# Side-chain swaps in a nanobody designed against a BFD-like [2Fe-2S]-binding domain-containing protein

The target was a BFD-like [2Fe-2S]-binding domain-containing protein from a Deltaproteobacteria bacterium.

Target sequence: MDELEQKARERAVIENLKPACLCNKIRKGTVLKAIQAGAKTFEQVGKRTGVGTGPCGGRRCGSLVRGMLGEPVVTCGDCGWPILSASSPQVCPRCEYARQES

Starting nanobody (VHH), numbered sequentially rather than by an antibody scheme: QVQLVESGGGLVQPGGSLRLSCAASGRSIDDEIMNWVRQPPGKGLEWVSGINELFHITTYADSVEGRFTIIRDNDKKMVYLQMTSLKTEDTAVYYCAKGAGINSLEGLTYEGQGTQVTVSS

Computed backbone of the complex, before any changes:
């Protein structure tokens, strides 16, 4: 196994463990498996994994999951979270959610 | 315009390994989702693997998961498919494609001629 292959496999393991939905404690790896099995929309991913069904209603994870599915995004300048390019205004959902919590 | 050129195919025995390359020329592919698809002899196209580098995710068809690794090298404008534990069923022409496929053939754009992989005793 060469260095490129080794780094790619190691990166995938790390990324799969990262959270996708904090409300329901769902990891990116779980979302990825649903996508590999054929989920093509945020709603289909939610039915298979539970993302978007918690108290936040998908306010944070929606842009992440849609970006993983291939929707265009820009990166929040403050926290690095994806913002859907089509949103108007382009407000970072992670920062907005954090501001609304005391 | 992006031009994609596949290479690295060949004849290999079952259980062997092979690395396919997809060279991009022209504009950068850094933001593009890239995929590998294949066409077995006498059959339709089959989605194999996808990479969304912006989100650091890779996807694989069930038939190749654990055996194939998709790799992106943006500095060299290359996408690779590292294939191991090859089976006769992996015999196909392999194509590199751009677009938001990452789990299907939908929305993929093909620009290359493909590269032949033959797995045979």

All structures and binding effects described here were computed, and none was measured.

## 1. E32Y/H56Y

The double swap E32Y/H56Y was predicted to weaken binding greatly relative to the starting nanobody, the first parent sequence. Binder E32 had made no consistent contact with the target, whereas binder H56 had hydrogen-bonded to target R11 and rested against both R11 and E15 on a target helix. The candidate could not be placed reliably on the target, so its contacts were unknown. A poor fit of the larger tyrosine at position 56 was a plausible cause, although the swaps were not separated.

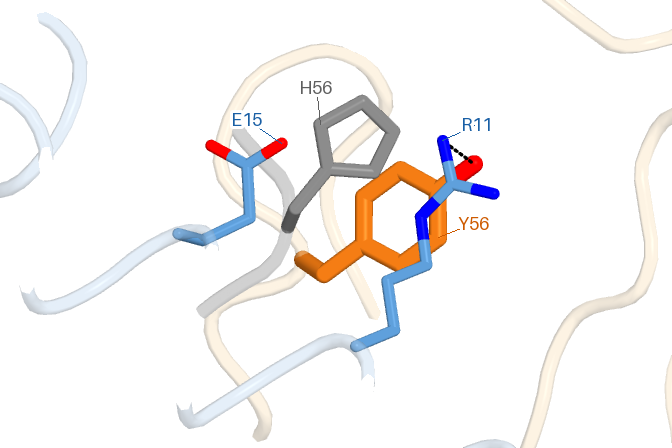
H56Y beside target R11 and E15, with the old side chain in gray, the new one in orange and target residues in blue. These views use one predicted model apiece and draw its polar contacts as dashes; the description keeps to bonds found in a majority of the models.

## 2. L54D

L54D was predicted to weaken binding sharply. Binder L54 had only grazed target V73, yet the aspartate variant yielded no dependable model of the complex. Losing so light a contact did not by itself explain the result. A carboxylate may have been costly to shield from water beside the nonpolar valine.

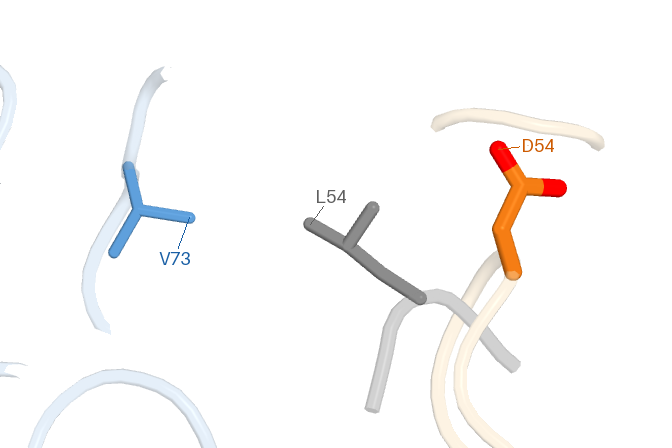
L54D near target V73, with the variant superimposed on the parent's pose.

## 3. F55W/T59Y

Together, F55W/T59Y were predicted to weaken binding by a wide margin. The ring of binder F55 had lain against a largely nonpolar patch formed by target L64, G67, M68, V73 and P82, while its backbone hydrogen-bonded to target K28. Binder T59 had sat against target L32 and Q36. With both side chains enlarged, no convincing bound arrangement emerged. Crowding at either site could have been responsible.

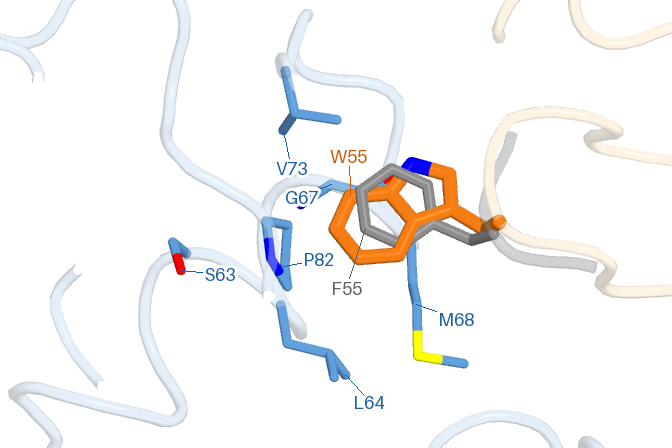
F55W among target S63, L64, G67, M68, V73 and P82.

## 4. T58E/E106S

For T58E/E106S, the prediction was a large weakening of binding. Both binder residues had been peripheral, with T58 brushing target A12, L32 and Q36, and E106 just reaching target K40. The candidate's position on the target was uncertain, and these faint contacts offered no clear explanation. A longer, charged side chain at 58 may have fitted badly, or serine at 106 may have forfeited an attraction to the lysine.

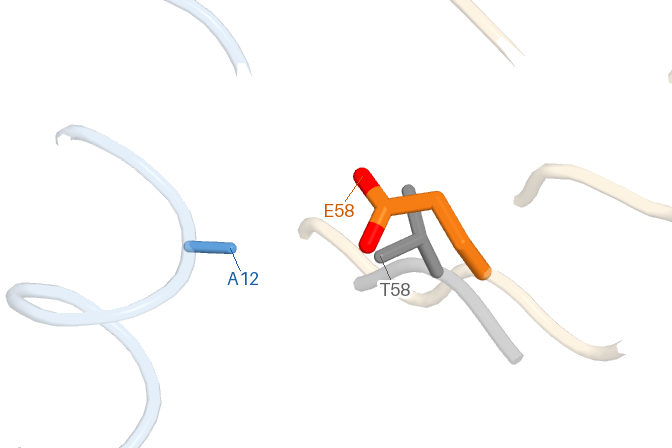
T58E next to target A12.

## 5. E32H

E32H was predicted to leave binding essentially unchanged. Neither glutamate nor histidine at binder position 32 engaged the target consistently, which probably explained why removing the negative charge mattered so little. The starting nanobody remained the parent sequence.

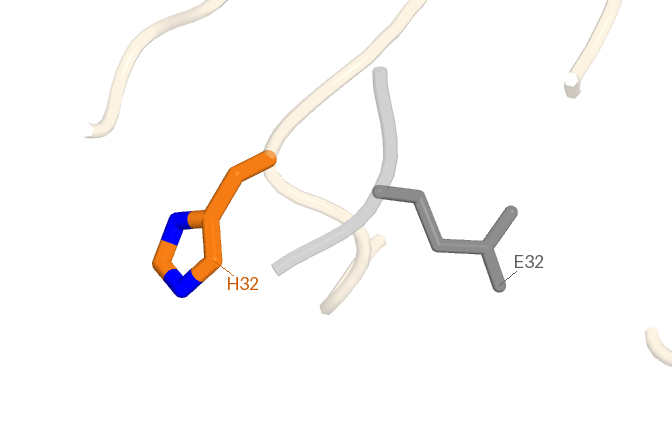
E32H, with no target residue near enough to be drawn.

## 6. F55S/T59Y

Combining the swaps F55S/T59Y was predicted to weaken binding severely, and no trustworthy complex was obtained. Serine is small and polar, and would be expected to leave bare much of the patch around target L64 and M68 that binder F55 had covered. Tyrosine at binder position 59 may also have crowded target L32 and Q36. Because this candidate shared T59Y with candidate 3, neither isolated the effect of position 55.

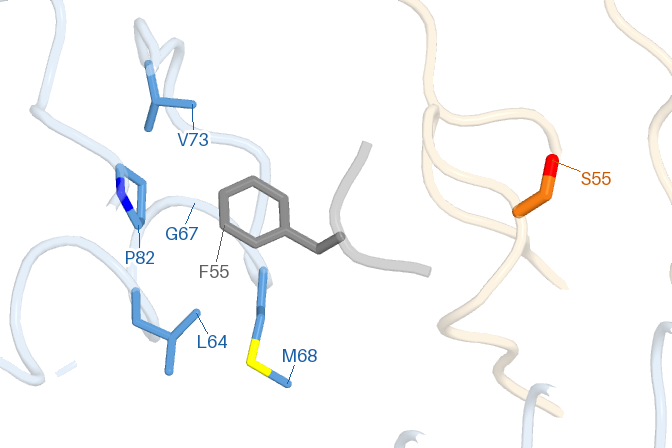
F55S overlaid on the parent's pose, with target L64, G67, M68, V73 and P82.

## 7. F55H

On its own, F55H was predicted to weaken binding greatly. The contacts of binder H55 could not be assigned because the modelled complex was unreliable. Histidine retains a flat aromatic ring, but its nitrogens favor water or hydrogen-bond partners. The result suggested that the surface around target L64, M68 and V73 needed nonpolar character more than it needed a ring.

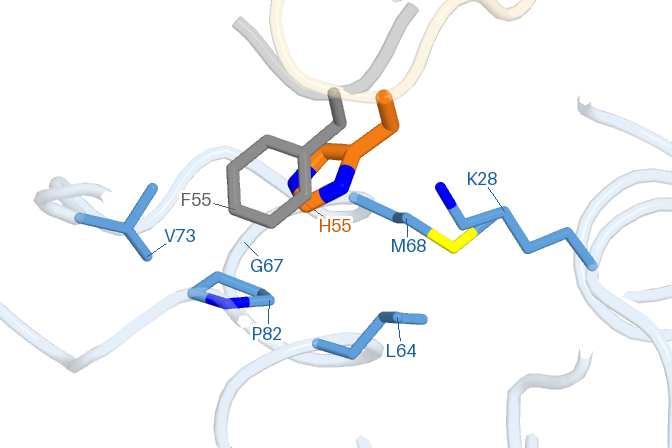
F55H with target K28, L64, G67, M68, V73 and P82.

## 8. F55N

The single swap F55N was predicted to weaken binding drastically, again without a well-defined complex. The short amide of asparagine would cover less of the target's hydrophobic patch than phenylalanine had, and would find few side chains there to hydrogen-bond with. Together with F55H, this pointed to a penalty for polarity at binder position 55.

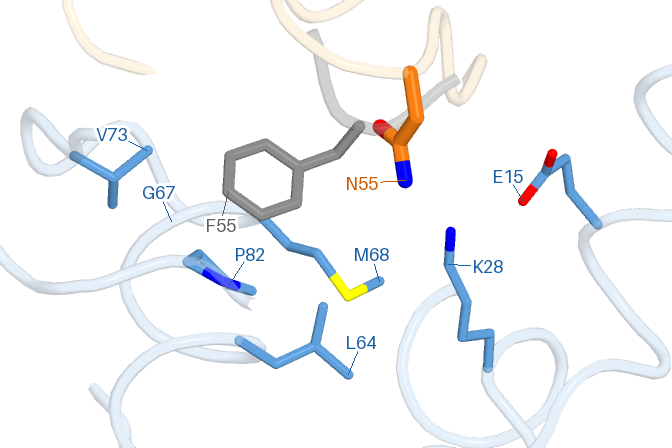
F55N placed on the parent's pose, with target E15, K28, L64, G67, M68, V73 and P82.

## 9. I57F/T59F

I57F/T59F was predicted to weaken binding substantially. Binder I57 had nestled against target L32 and M68, alongside binder T59 on target L32 and Q36. The candidate found no credible placement. Two phenyl rings may have been too bulky where compact, branched side chains had shared the same leucine, although neither swap was tested alone. The parent sequence was still the starting nanobody.

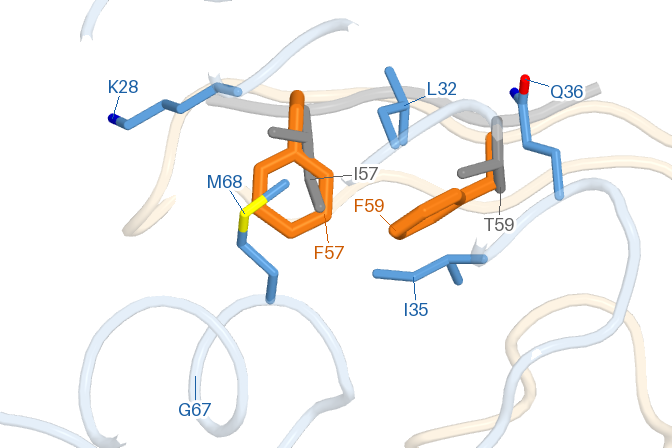
I57F/T59F facing target K28, L32, I35, Q36, G67 and M68.

## 10. F55I

F55I was predicted to strengthen binding, and the candidate became the parent sequence. Binder I55 kept the backbone hydrogen bond to target K28 and the packing against target L64, G67, M68 and P82. In this model it no longer lay against target V73, which binder L54 now covered. Binder N52 lost its hydrogen bonds to the backbone of target G67 and M68, and binder H56 lost its packing against target R11.

The contacts alone therefore did not account for the gain. Isoleucine may have suited the patch because it is hydrophobic, unlike histidine or asparagine, yet less bulky than phenylalanine.

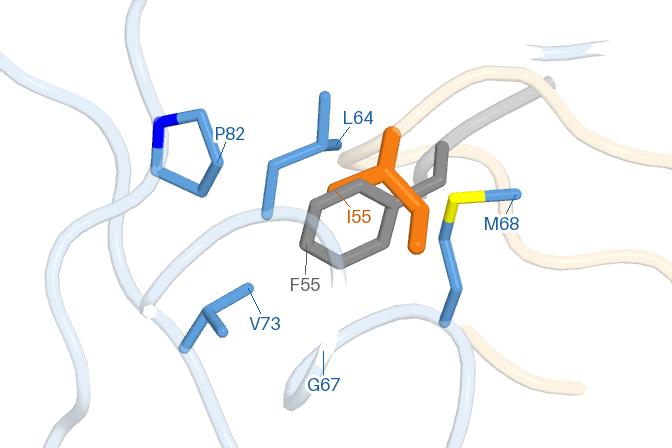
F55I against target L64, G67, M68, V73 and P82.

## 11. H56K

Introduced into the I55 parent, H56K was predicted to strengthen binding and was carried forward. Like the histidine, binder K56 leaned on target E15, but it also brought a positive charge close to that of target R11. Elsewhere, contacts seen in the starting model returned: binder T59 met target Q36, and binder N103 hydrogen-bonded to the backbone of target I35. Attraction to the glutamate may have outweighed repulsion from the arginine, although no salt bridge from K56 was seen.

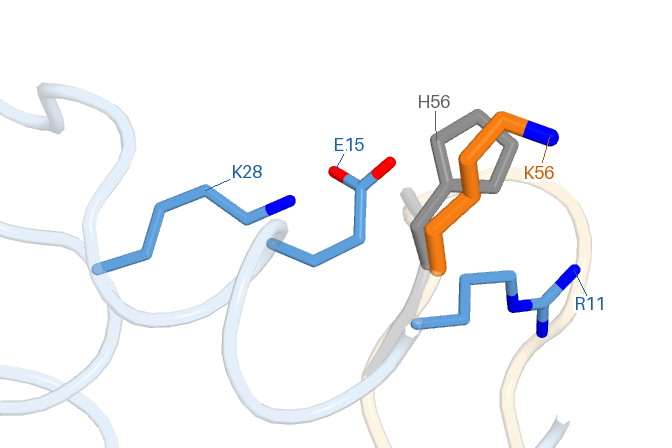
H56K near target R11, E15 and K28.

## 12. I33Y/L54F

The pair I33Y/L54F was predicted to weaken binding and was not retained. Binder I33 had lightly touched target G70, and Y33 made similarly marginal contact with target G67 and M68. Binder F54 kept the leucine's contact with target V73 and extended to V74. Binder I102 gained packing against target I35, while binder T59 lost its packing against target Q36. The larger rings may have shifted the nanobody unfavorably, but the effect could not be assigned to either one.

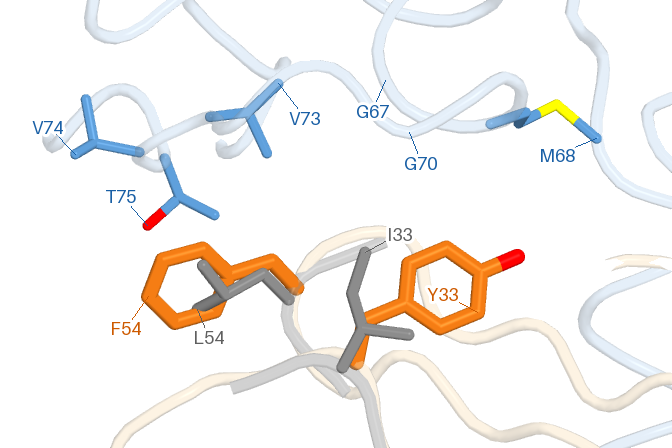
I33Y/L54F with target G67, M68, G70, V73, V74 and T75.

## 13. E53D/T59H

Binding was predicted to weaken with E53D/T59H. In the parent sequence, binder E53 formed a salt bridge with target R11, a residue that D53 scarcely reached. Binder H59 stayed against target L32 but lost the threonine's contact with target Q36, and the hydrogen bond from binder N103 to the backbone of target I35 also disappeared. Each swap thus removed an interaction, and either could have contributed.

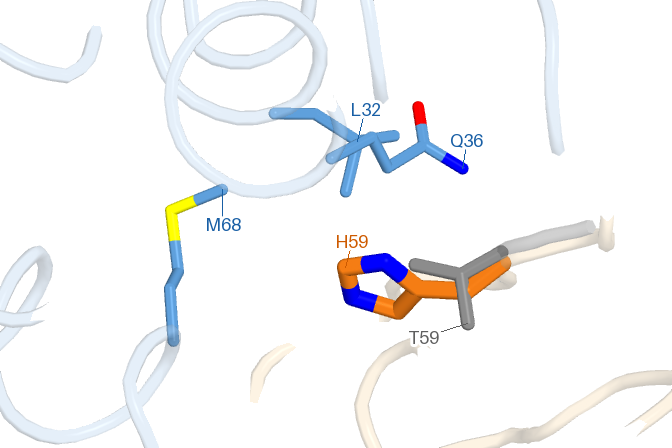
T59H beside target L32, Q36 and M68.

## 14. E53D

E53D alone was also predicted to weaken binding. The salt bridge to target R11 vanished, leaving binder D53 without a stable partner on the target. Aspartate carries the same charge as glutamate but is one methylene shorter, so reach appeared to matter here. The parent sequence kept E53, along with I55 and K56.

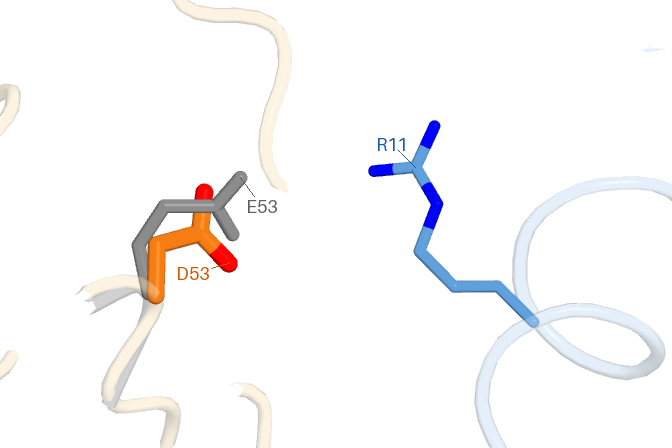
E53D and target R11.

## 15. E32H/I55M

E32H/I55M was predicted to strengthen binding, and both swaps entered the parent sequence. Binder position 32 still made no lasting contact. In the parent's model at this stage, binder I55 lay against target G67, M68 and V73. M55 instead contacted target L64, G67, M68 and P82, and preserved the backbone hydrogen bond to target K28.

Nearby, binder I33 settled against target G70, binder N52 regained its hydrogen bond to the backbone of target G67, and binder K56 came to rest on target R11. Binder I71 and Y80 lost contact with target A8 and L4, respectively. The flexible, nonpolar methionine may have conformed better to the patch. It was the likelier contributor because E32H had been neutral in candidate 5, but I55M was never tested alone.

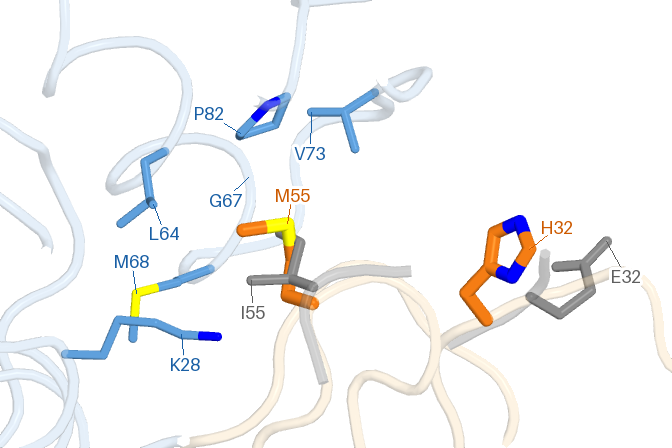
E32H/I55M, shown with target K28, L64, G67, M68, V73 and P82.

## 16. T59N

T59N was predicted to weaken binding, so threonine was retained. Binder N59 stayed against target Q36 and formed a hydrogen bond to it, but lost contact with target L32, as did binder I57. Target Q36 also lost its hydrogen bonds to binder E65 and the backbone of binder Y60, while binder I71 regained contact with target A8. The new hydrogen bond apparently did not repay the loss of nonpolar packing and of the glutamine's existing partners.

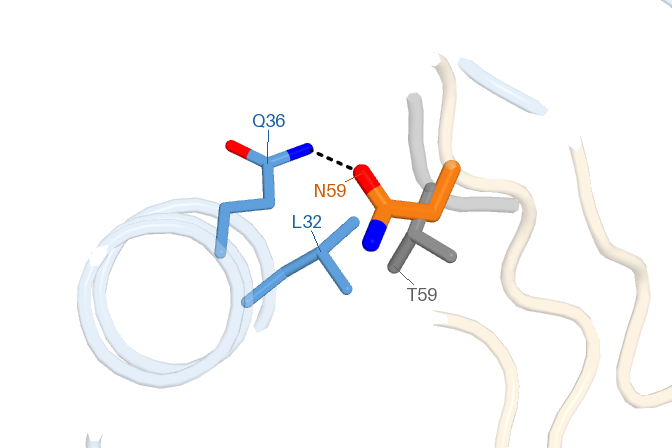
T59N beside target L32 and Q36.

## Final design and what the predictions favored

The best design was candidate 15, which differed from the start by E32H/F55M/H56K. These swaps were together predicted to strengthen binding greatly, and the interface was modelled with moderate confidence.

Final sequence: QVQLVESGGGLVQPGGSLRLSCAASGRSIDDHIMNWVRQPPGKGLEWVSGINELMKITTYADSVEGRFTIIRDNDKKMVYLQMTSLKTEDTAVYYCAKGAGINSLEGLTYEGQGTQVTVSS

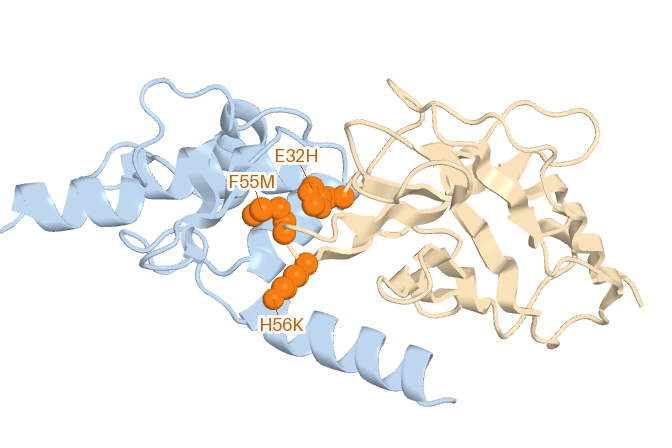
The final complex, with the target in pale blue, the binder in pale orange and the side chains that differ from the start as orange spheres.

The predictions favored an interface centered on binder residues 52 to 60. Position 55 called for a hydrophobic side chain against target L64, G67, M68 and P82, with isoleucine preferred to phenylalanine and methionine present in the best design. Near target R11 and E15, the models favored glutamate at binder position 53, long enough for a salt bridge, and lysine over histidine at 56. Binder L54 suited target V73, while the compact binder I57 and T59 suited the surface formed by target L32, Q36 and M68.

Other contacts supported the final model but were never varied. Binder R19 paired with target D2, and binder T69, I71 and Q82 lay along the helix bearing target L4, E5 and R9. Binder Y60 and E65 hydrogen-bonded to target Q36, and binder N52 and N103 to the target backbone.

The predictions disfavored polar side chains at binder position 55, aspartate at 53 or 54, and asparagine at 59. Larger aromatic residues at 33, 54, 55, 56, 57 and 59 also accompanied weaker predicted binding, although only in double swaps, so their individual effects remained unresolved.